Engineer: The target is a bacterial DUF488 domain-containing protein: MSREARIRVARIYDDVEPDDGQRVLVDRIWPRGIRKDDPRVGIWCKGVAPSTELRQWYHHQPERFDEFAARYEAELSGSAALAELHTLAQGGVVTLVTATREVAGSHVAVLANLLKAR

The starting minibinder is: SAAEEVQERISMRLIGILMNNIRQVMRRYLRLRRRGADPKRLRRDAAILMSMLNFVLSRIKRFYATMSHVPARSRRAIRRVYREIARKQRILRQ

Predicted complex (target, then binder):
């Protein structure tokens, strides 16, 4: 039977919710103004973040999102970091956390879909 | 099986990472509590820590439910984790 495990998304600067389960920061670059022991971070899984090259190429251009997602999924193929994140999500609710303002058009949207699909 | 051995290794590593994070956040919480931080902030931070501890308990339950056999070394490590969780939950409820 399917668990009630859910993938949530949040910005690092929003308040933590008790229902967030395990929060995982998925940005390559540490968010500005956030201390190492800030509970909003949870654990930092920078290994699932897009490559610097891919992030710079995408440069928040929404018309490129489909290609970005395909290239990002290719980068994640065989990723040990993704496997660990997937295993974590099997145990309960996981909240993917990012400093990115445009969550729906970001790597977090791609990750959320991958984790929900398995 | 080989698949179960890989899953055991990943799960035990994740439990360790989660507990290290909890310890870090717990130390911060205890510092704030000793300094008399705003009670509303302390209640929120305690609830967050409690949720983090409960998540590890859920991970352990899932780990045992999905494994046909858990090696003695992992069972011993998990017992230590249970004791640490119980102690921290008790502190948070004070």
């Amino acid at each position: 039977m399917s668990r009630e495990a859910r993938i949530r998304v949040a910005r690092i600067y929003d308040d933590v919710e008790p229902d967030d389960g395990q929060r995982v920061l998925v940005d390559r670059i540490w968010p500005r103004g956030i201390r190492k022991d800030d509970p909003r971070v949870g654990i930092w899984c920078k290994g699932v973040a897009p490559s610097t090259e891919l992030r710079q190429w995408y440069h928040h251009q929404p018309e490129r999102f489909d290609e970005f997602a395909a290239r990002y999924e290719a980068e994640l193929s065989g990723s040990a970091a993704l496997a660990e994140l997937h295993t974590l999500a099997q145990g309960g609710v996981v909240t993917l956390v990012t400093a990115t303002r445009e969550v729906a058009g970001s790597h977090v949207a791609v990750l959320a879909n991958l984790l929900k699909a398995r | 099986s080989a698949a179960e051995e890989v899953q055991e290794r990943i799960s035990m590593r994740l439990i360790g990472i989660l507990m290290n994070n909890i310890r870090q956040v717990m130390r911060r919480y205890l510092r704030l509590r000793r300094r008399g931080a705003d009670p509303k902030r302390l209640r929120r931070d305690a609830a967050i820590l409690m949720s983090m501890l409960n998540f590890v308990l859920s991970r352990i339950k899932r780990f045992y439910a999905t494994m046909s056999h858990v090696p003695a070394r992992s069972r011993r490590a998990i017992r230590r984790v249970y004791r640490e969780i119980a102690r921290k939950q008790r502190i948070l409820r004070q």

Analyst: All structures and binding outcomes here are computed, not measured.

Engineer: What does R13L+F55S do to the binder?

Analyst: R13 forms a salt bridge with target E84, while F55 rests on target G21, Q22, L88 and G92. Predicted affinity is lower, so the starting design remains the template, the best so far on which each step builds. No reliable pose emerges; losing either the charge pair or the aromatic ring could be responsible.

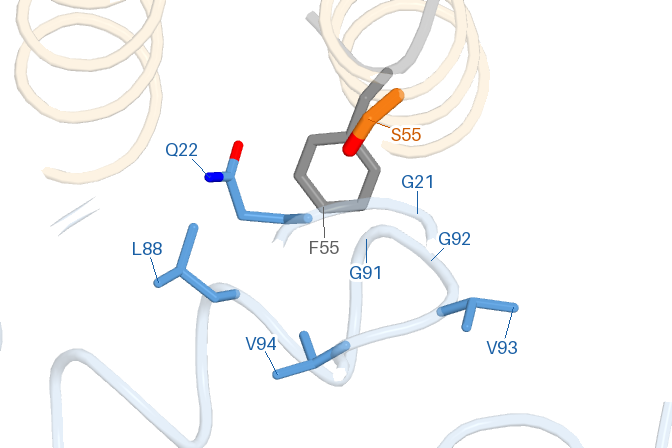
F55S near target Q22, L88 and G92, with the old side chain gray, the new one orange and target residues blue. Each close-up shows one of several predicted models, with close polar atoms joined by dashes; the discussion ignores those that don't recur across predictions.

Engineer: What about Q24L+D45L?

Analyst: Q24, on helix 1, touches target D37; D45, on helix 2, has no steady partner. This is expected to be a much stronger binder and becomes the template. L24 still meets D37 and L45 reaches target P39, though binder R62 loses a hydrogen bond. Leucine plausibly suits the nonpolar proline ring, but neither swap can be credited alone.

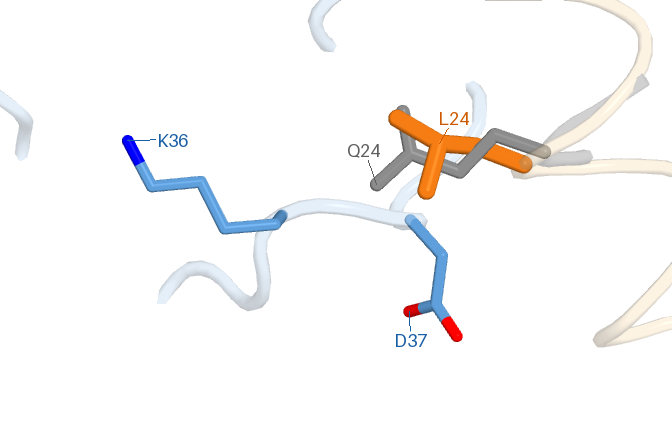
Q24L beside target K36 and D37.

Engineer: And R31H+R62M?

Analyst: R31 makes a salt bridge with target D37, and R62 leans on target Q90. Predicted affinity is far lower. H31 has no lasting contact and M62 only grazes Q90, so either loss may matter.

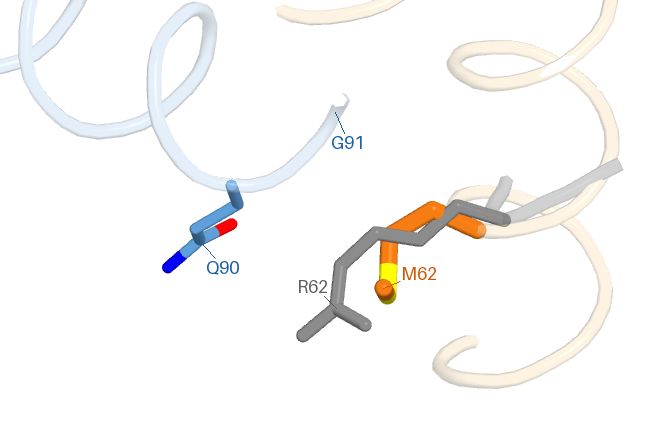
R62M beside target Q90 and G91.

Engineer: How does I17M fare?

Analyst: I17, on helix 1, sits against I43 in a target loop. The variant is a better predicted binder, and M17 joins the template. It touches the same isoleucine, while binder N21 loses that contact. Flexible methionine may fit more comfortably, though the contacts don't explain the gain.

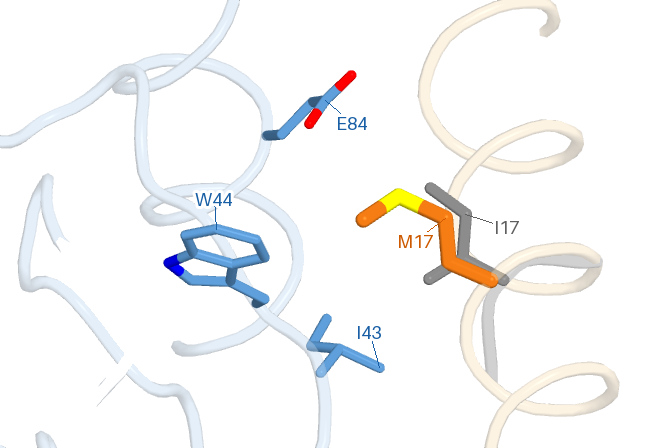
I17M near target I43, W44 and E84.

Engineer: What happens next door with L18Y?

Analyst: L18 lies against target Q22 and I43. Tyrosine makes a much poorer predicted binder, with no dependable pose. Its larger, hydroxyl-bearing ring probably doesn't fit there.

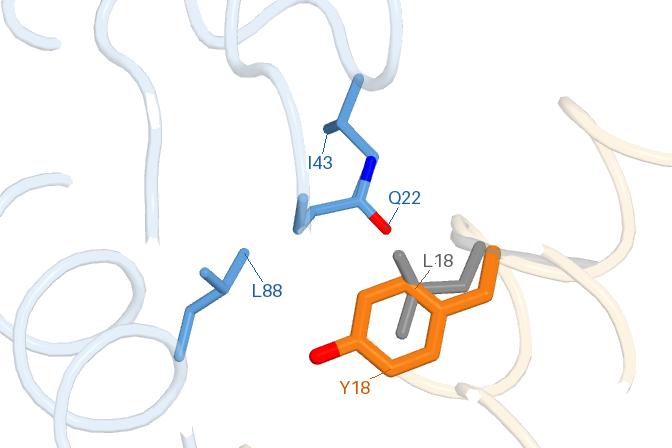
L18Y among target Q22, I43 and L88.

Engineer: And I10K?

Analyst: I10 rests on E84 and T87 of a target helix. Predicted affinity is much lower, and the binder's placement becomes uncertain. Lysine could in principle pair with E84, but a long, charged chain may pack poorly here.

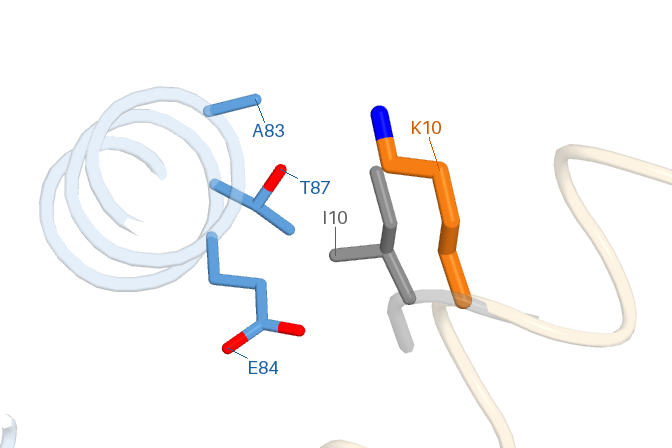
I10K near target A83, E84 and T87.

Engineer: What does M17F do?

Analyst: M17 covers target I43. With phenylalanine, the design is expected to be a far weaker binder and lacks a convincing pose. Since isoleucine and methionine are both accommodated, the rigid ring is probably too bulky.

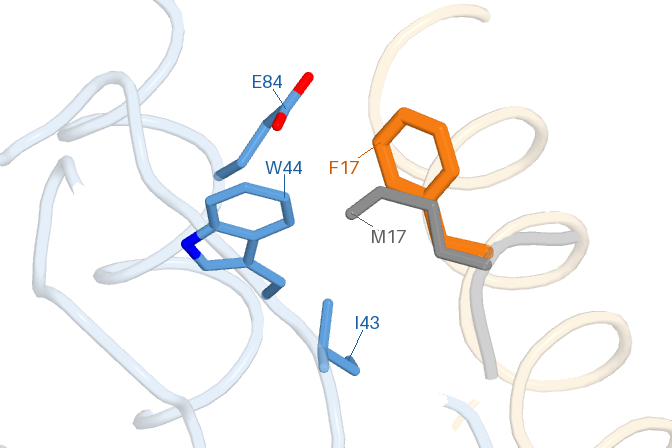
M17F near target I43, W44 and E84.

Engineer: How about I10M+L45A?

Analyst: I10 contacts target E84 and T87, and L45 contacts target P39. The pair gives a much poorer predicted binder with no trustworthy pose. Methionine may fit badly, or alanine may fall short of the proline; this step cannot separate them.

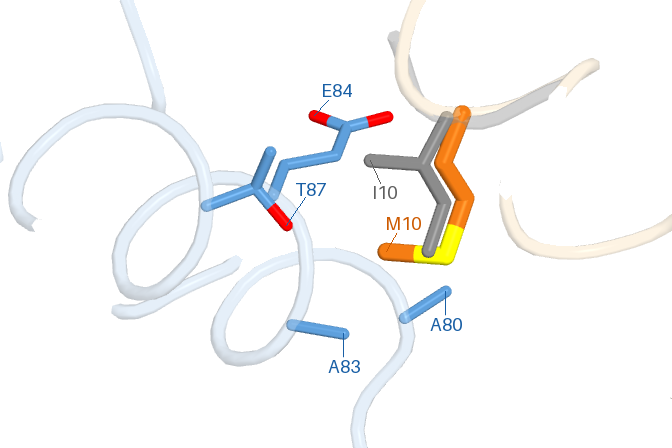
I10M laid onto the earlier design's pose, near target E84 and T87.

Engineer: And L14Y?

Analyst: L14 nestles against E84, T87 and L88 on the target helix. Predicted affinity is far lower. No clear pose emerges, and tyrosine likely crowds the place where the helices meet.

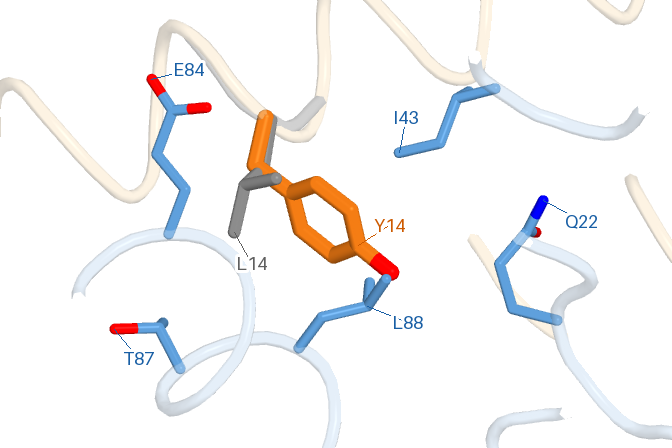
L14Y laid onto the earlier design's pose, near target E84, T87 and L88.

Engineer: What comes of R59F?

Analyst: R59, on helix 2, touches target T87 and hydrogen-bonds to its backbone. The variant is expected to be a stronger binder, so F59 enters the template. The ring lies across target T87, L88 and G91, and this broader nonpolar contact apparently outweighs the lost bond.

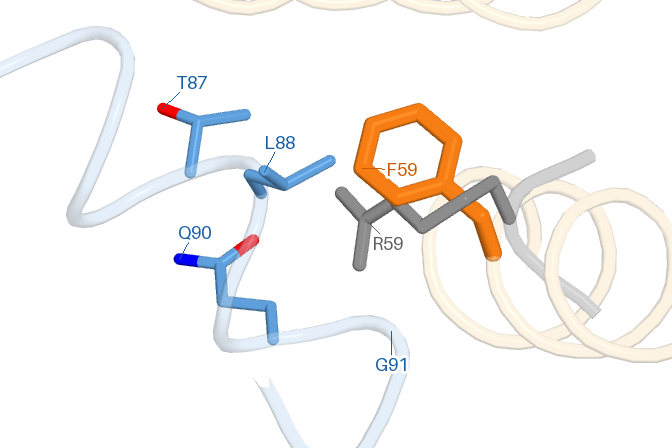
R59F beside target T87, L88 and G91.

Engineer: What about I10A+V25H?

Analyst: I10 meets target E84 and T87, while V25 meets target P39. This is a far poorer predicted binder. A10 loses steady contact, while H25 touches target D37, D38 and P39 and hydrogen-bonds to D37's backbone. Binder N21 and F55 gain contacts, but M17 leaves target I43 and L45 leaves P39. The lost nonpolar packing may dominate, with either swap to blame.

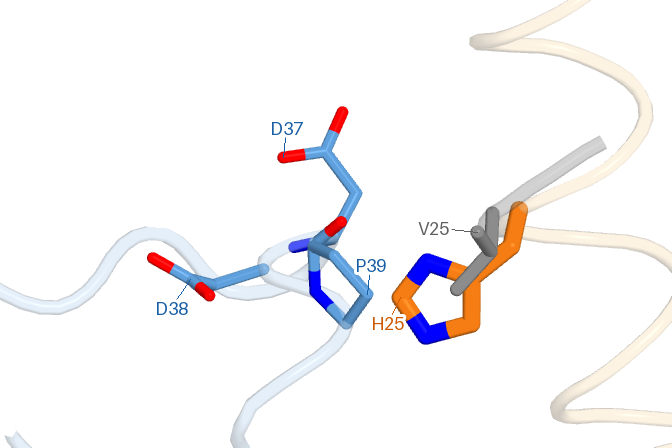
V25H beside target D37, D38 and P39.

Engineer: How does R62S do?

Analyst: R62 touches target Q90 and sits near the similarly charged target R3. Predicted affinity is about unchanged, so the template stays. S62 hydrogen-bonds to Q90's backbone and removes the repulsion, perhaps offsetting lost packing. Arginine thus looks dispensable here, which casts suspicion on R31H in the earlier pair without isolating it.

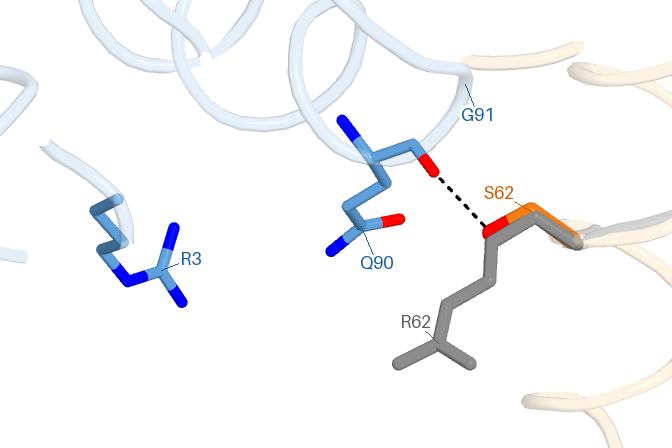
R62S near target R3, Q90 and G91.

Engineer: And R28Y?

Analyst: R28 packs against target D37 and forms a salt bridge with it, but lies close to target R35. The result is a comparable predicted binder, and the template keeps arginine. Y28 still touches D37; losing an attraction and a repulsion together may even out.

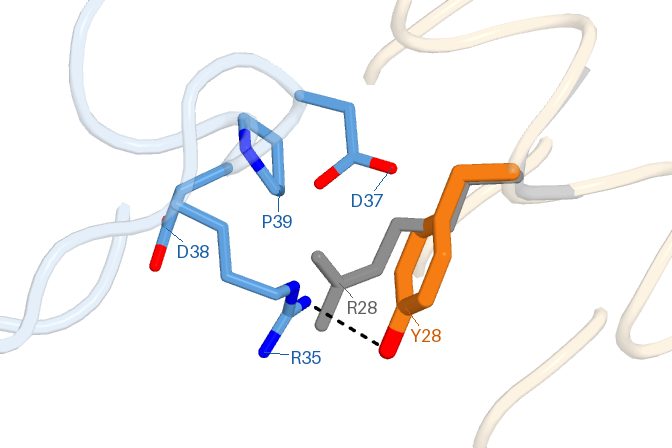
R28Y near target R35 and D37.

Engineer: What happens with F55H?

Analyst: F55 spans target Q22, L88, G91 and G92. This is expected to be a weaker binder. H55 touches only target G21 and Q22, and binder S58 and F59 lose hold of G91, although R62 now reaches it. The patch seems to prefer a large nonpolar ring, consistent with the step containing F55S.

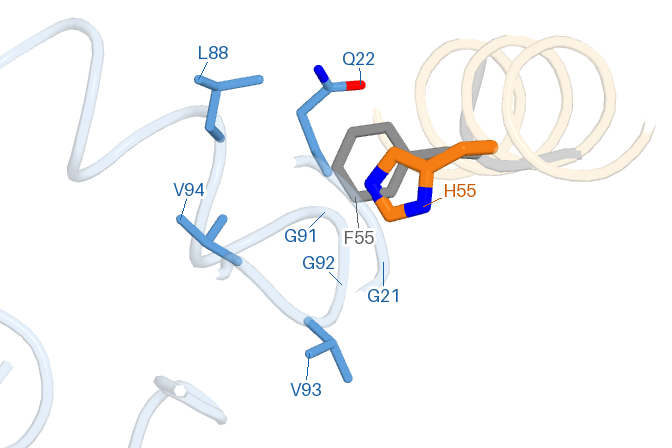
F55H among target G21, Q22, L88, G91 and G92.

Engineer: How about I10H?

Analyst: I10 still sits on target E84 and T87. Predicted affinity is much the same, and the swap isn't kept. H10 retains both contacts and adds target A83. Binder Q7 moves its hydrogen bond from T87 to target Q90, and binder R13 replaces L14 against E84. A compact ring may preserve packing that lysine cannot.

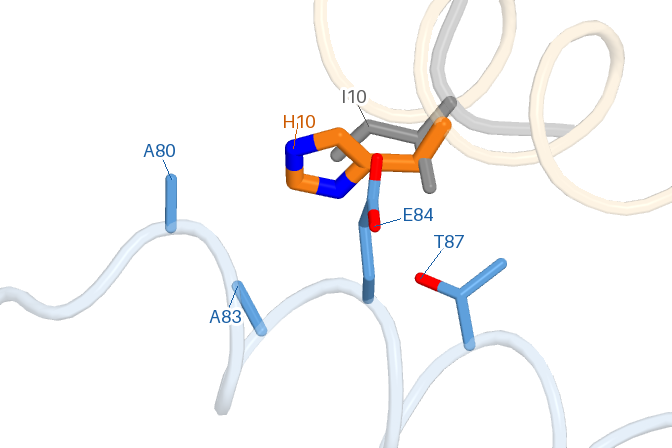
I10H near target A83, E84 and T87.

Engineer: And S58A?

Analyst: S58 hydrogen-bonds to the backbone of target G91. The variant is expected to bind about equally well, leaving the template as it is. A58 only brushes G91, and binder F59 loses contact with it, suggesting that neither interaction contributes much.

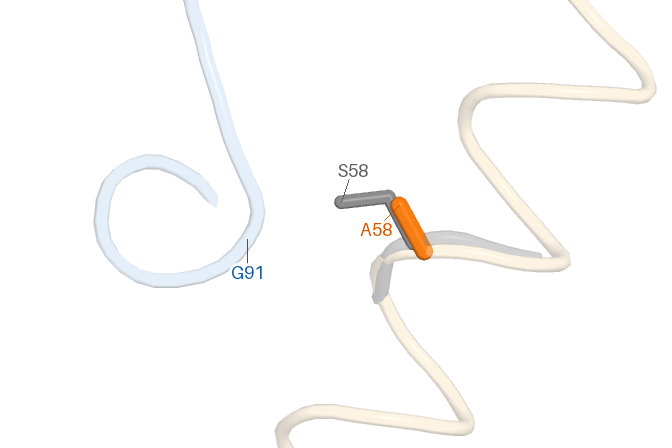
S58A beside target G91.

Engineer: What does R13H do?

Analyst: R13 has its salt bridge with target E84. Predicted affinity holds roughly level, and the template is unchanged. H13 scarcely reaches E84, so the bridge appears optional. That makes F55S the likelier culprit in the first step, though R13L is never seen alone.

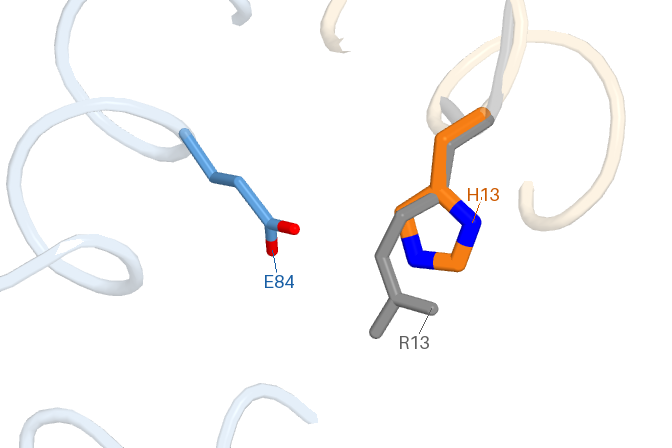
R13H beside target E84.

Engineer: Which design comes out best overall?

Analyst: The template carrying I17M+Q24L+D45L+R59F has a confidently modelled interface and is expected to be a much stronger binder than the start: SAAEEVQERISMRLIGMLMNNIRLVMRRYLRLRRRGADPKRLRRLAAILMSMLNFVLSFIKRFYATMSHVPARSRRAIRRVYREIARKQRILRQ

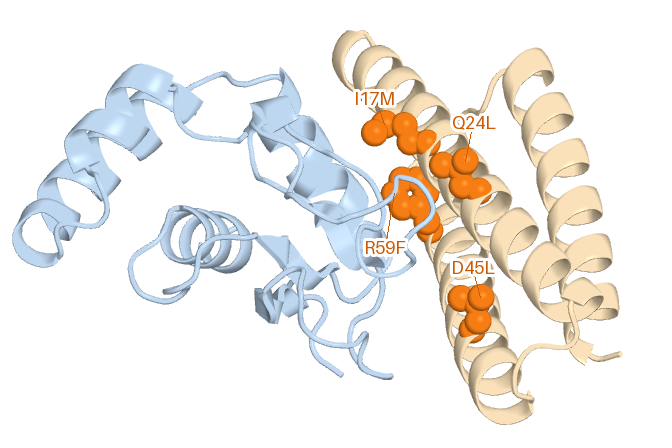
The whole final complex, with the target pale blue, the binder pale orange and the side chains of I17M+Q24L+D45L+R59F as orange spheres.

Engineer: So what does this target want from a binder?

Analyst: The predictions favor closely fitted nonpolar packing around target I43, T87 and L88. On binder helix 1, that means leucine at 14 and 18, methionine at 17, and isoleucine or histidine at 10. On helix 2, they favor phenylalanine at 55 and 59, covering target L88 and G91.

At the target loop holding D37 and P39, they favor binder leucines at 24 and 45 as a pair, probably supported by V25 and the R31 salt bridge. Binder positions 13, 28, 58 and 62 each tolerate a replacement, so their polar contacts seem less important.

The predictions argue against aromatic bulk at binder positions 14, 17 and 18, lysine at 10, and a smaller, more polar side chain at 55.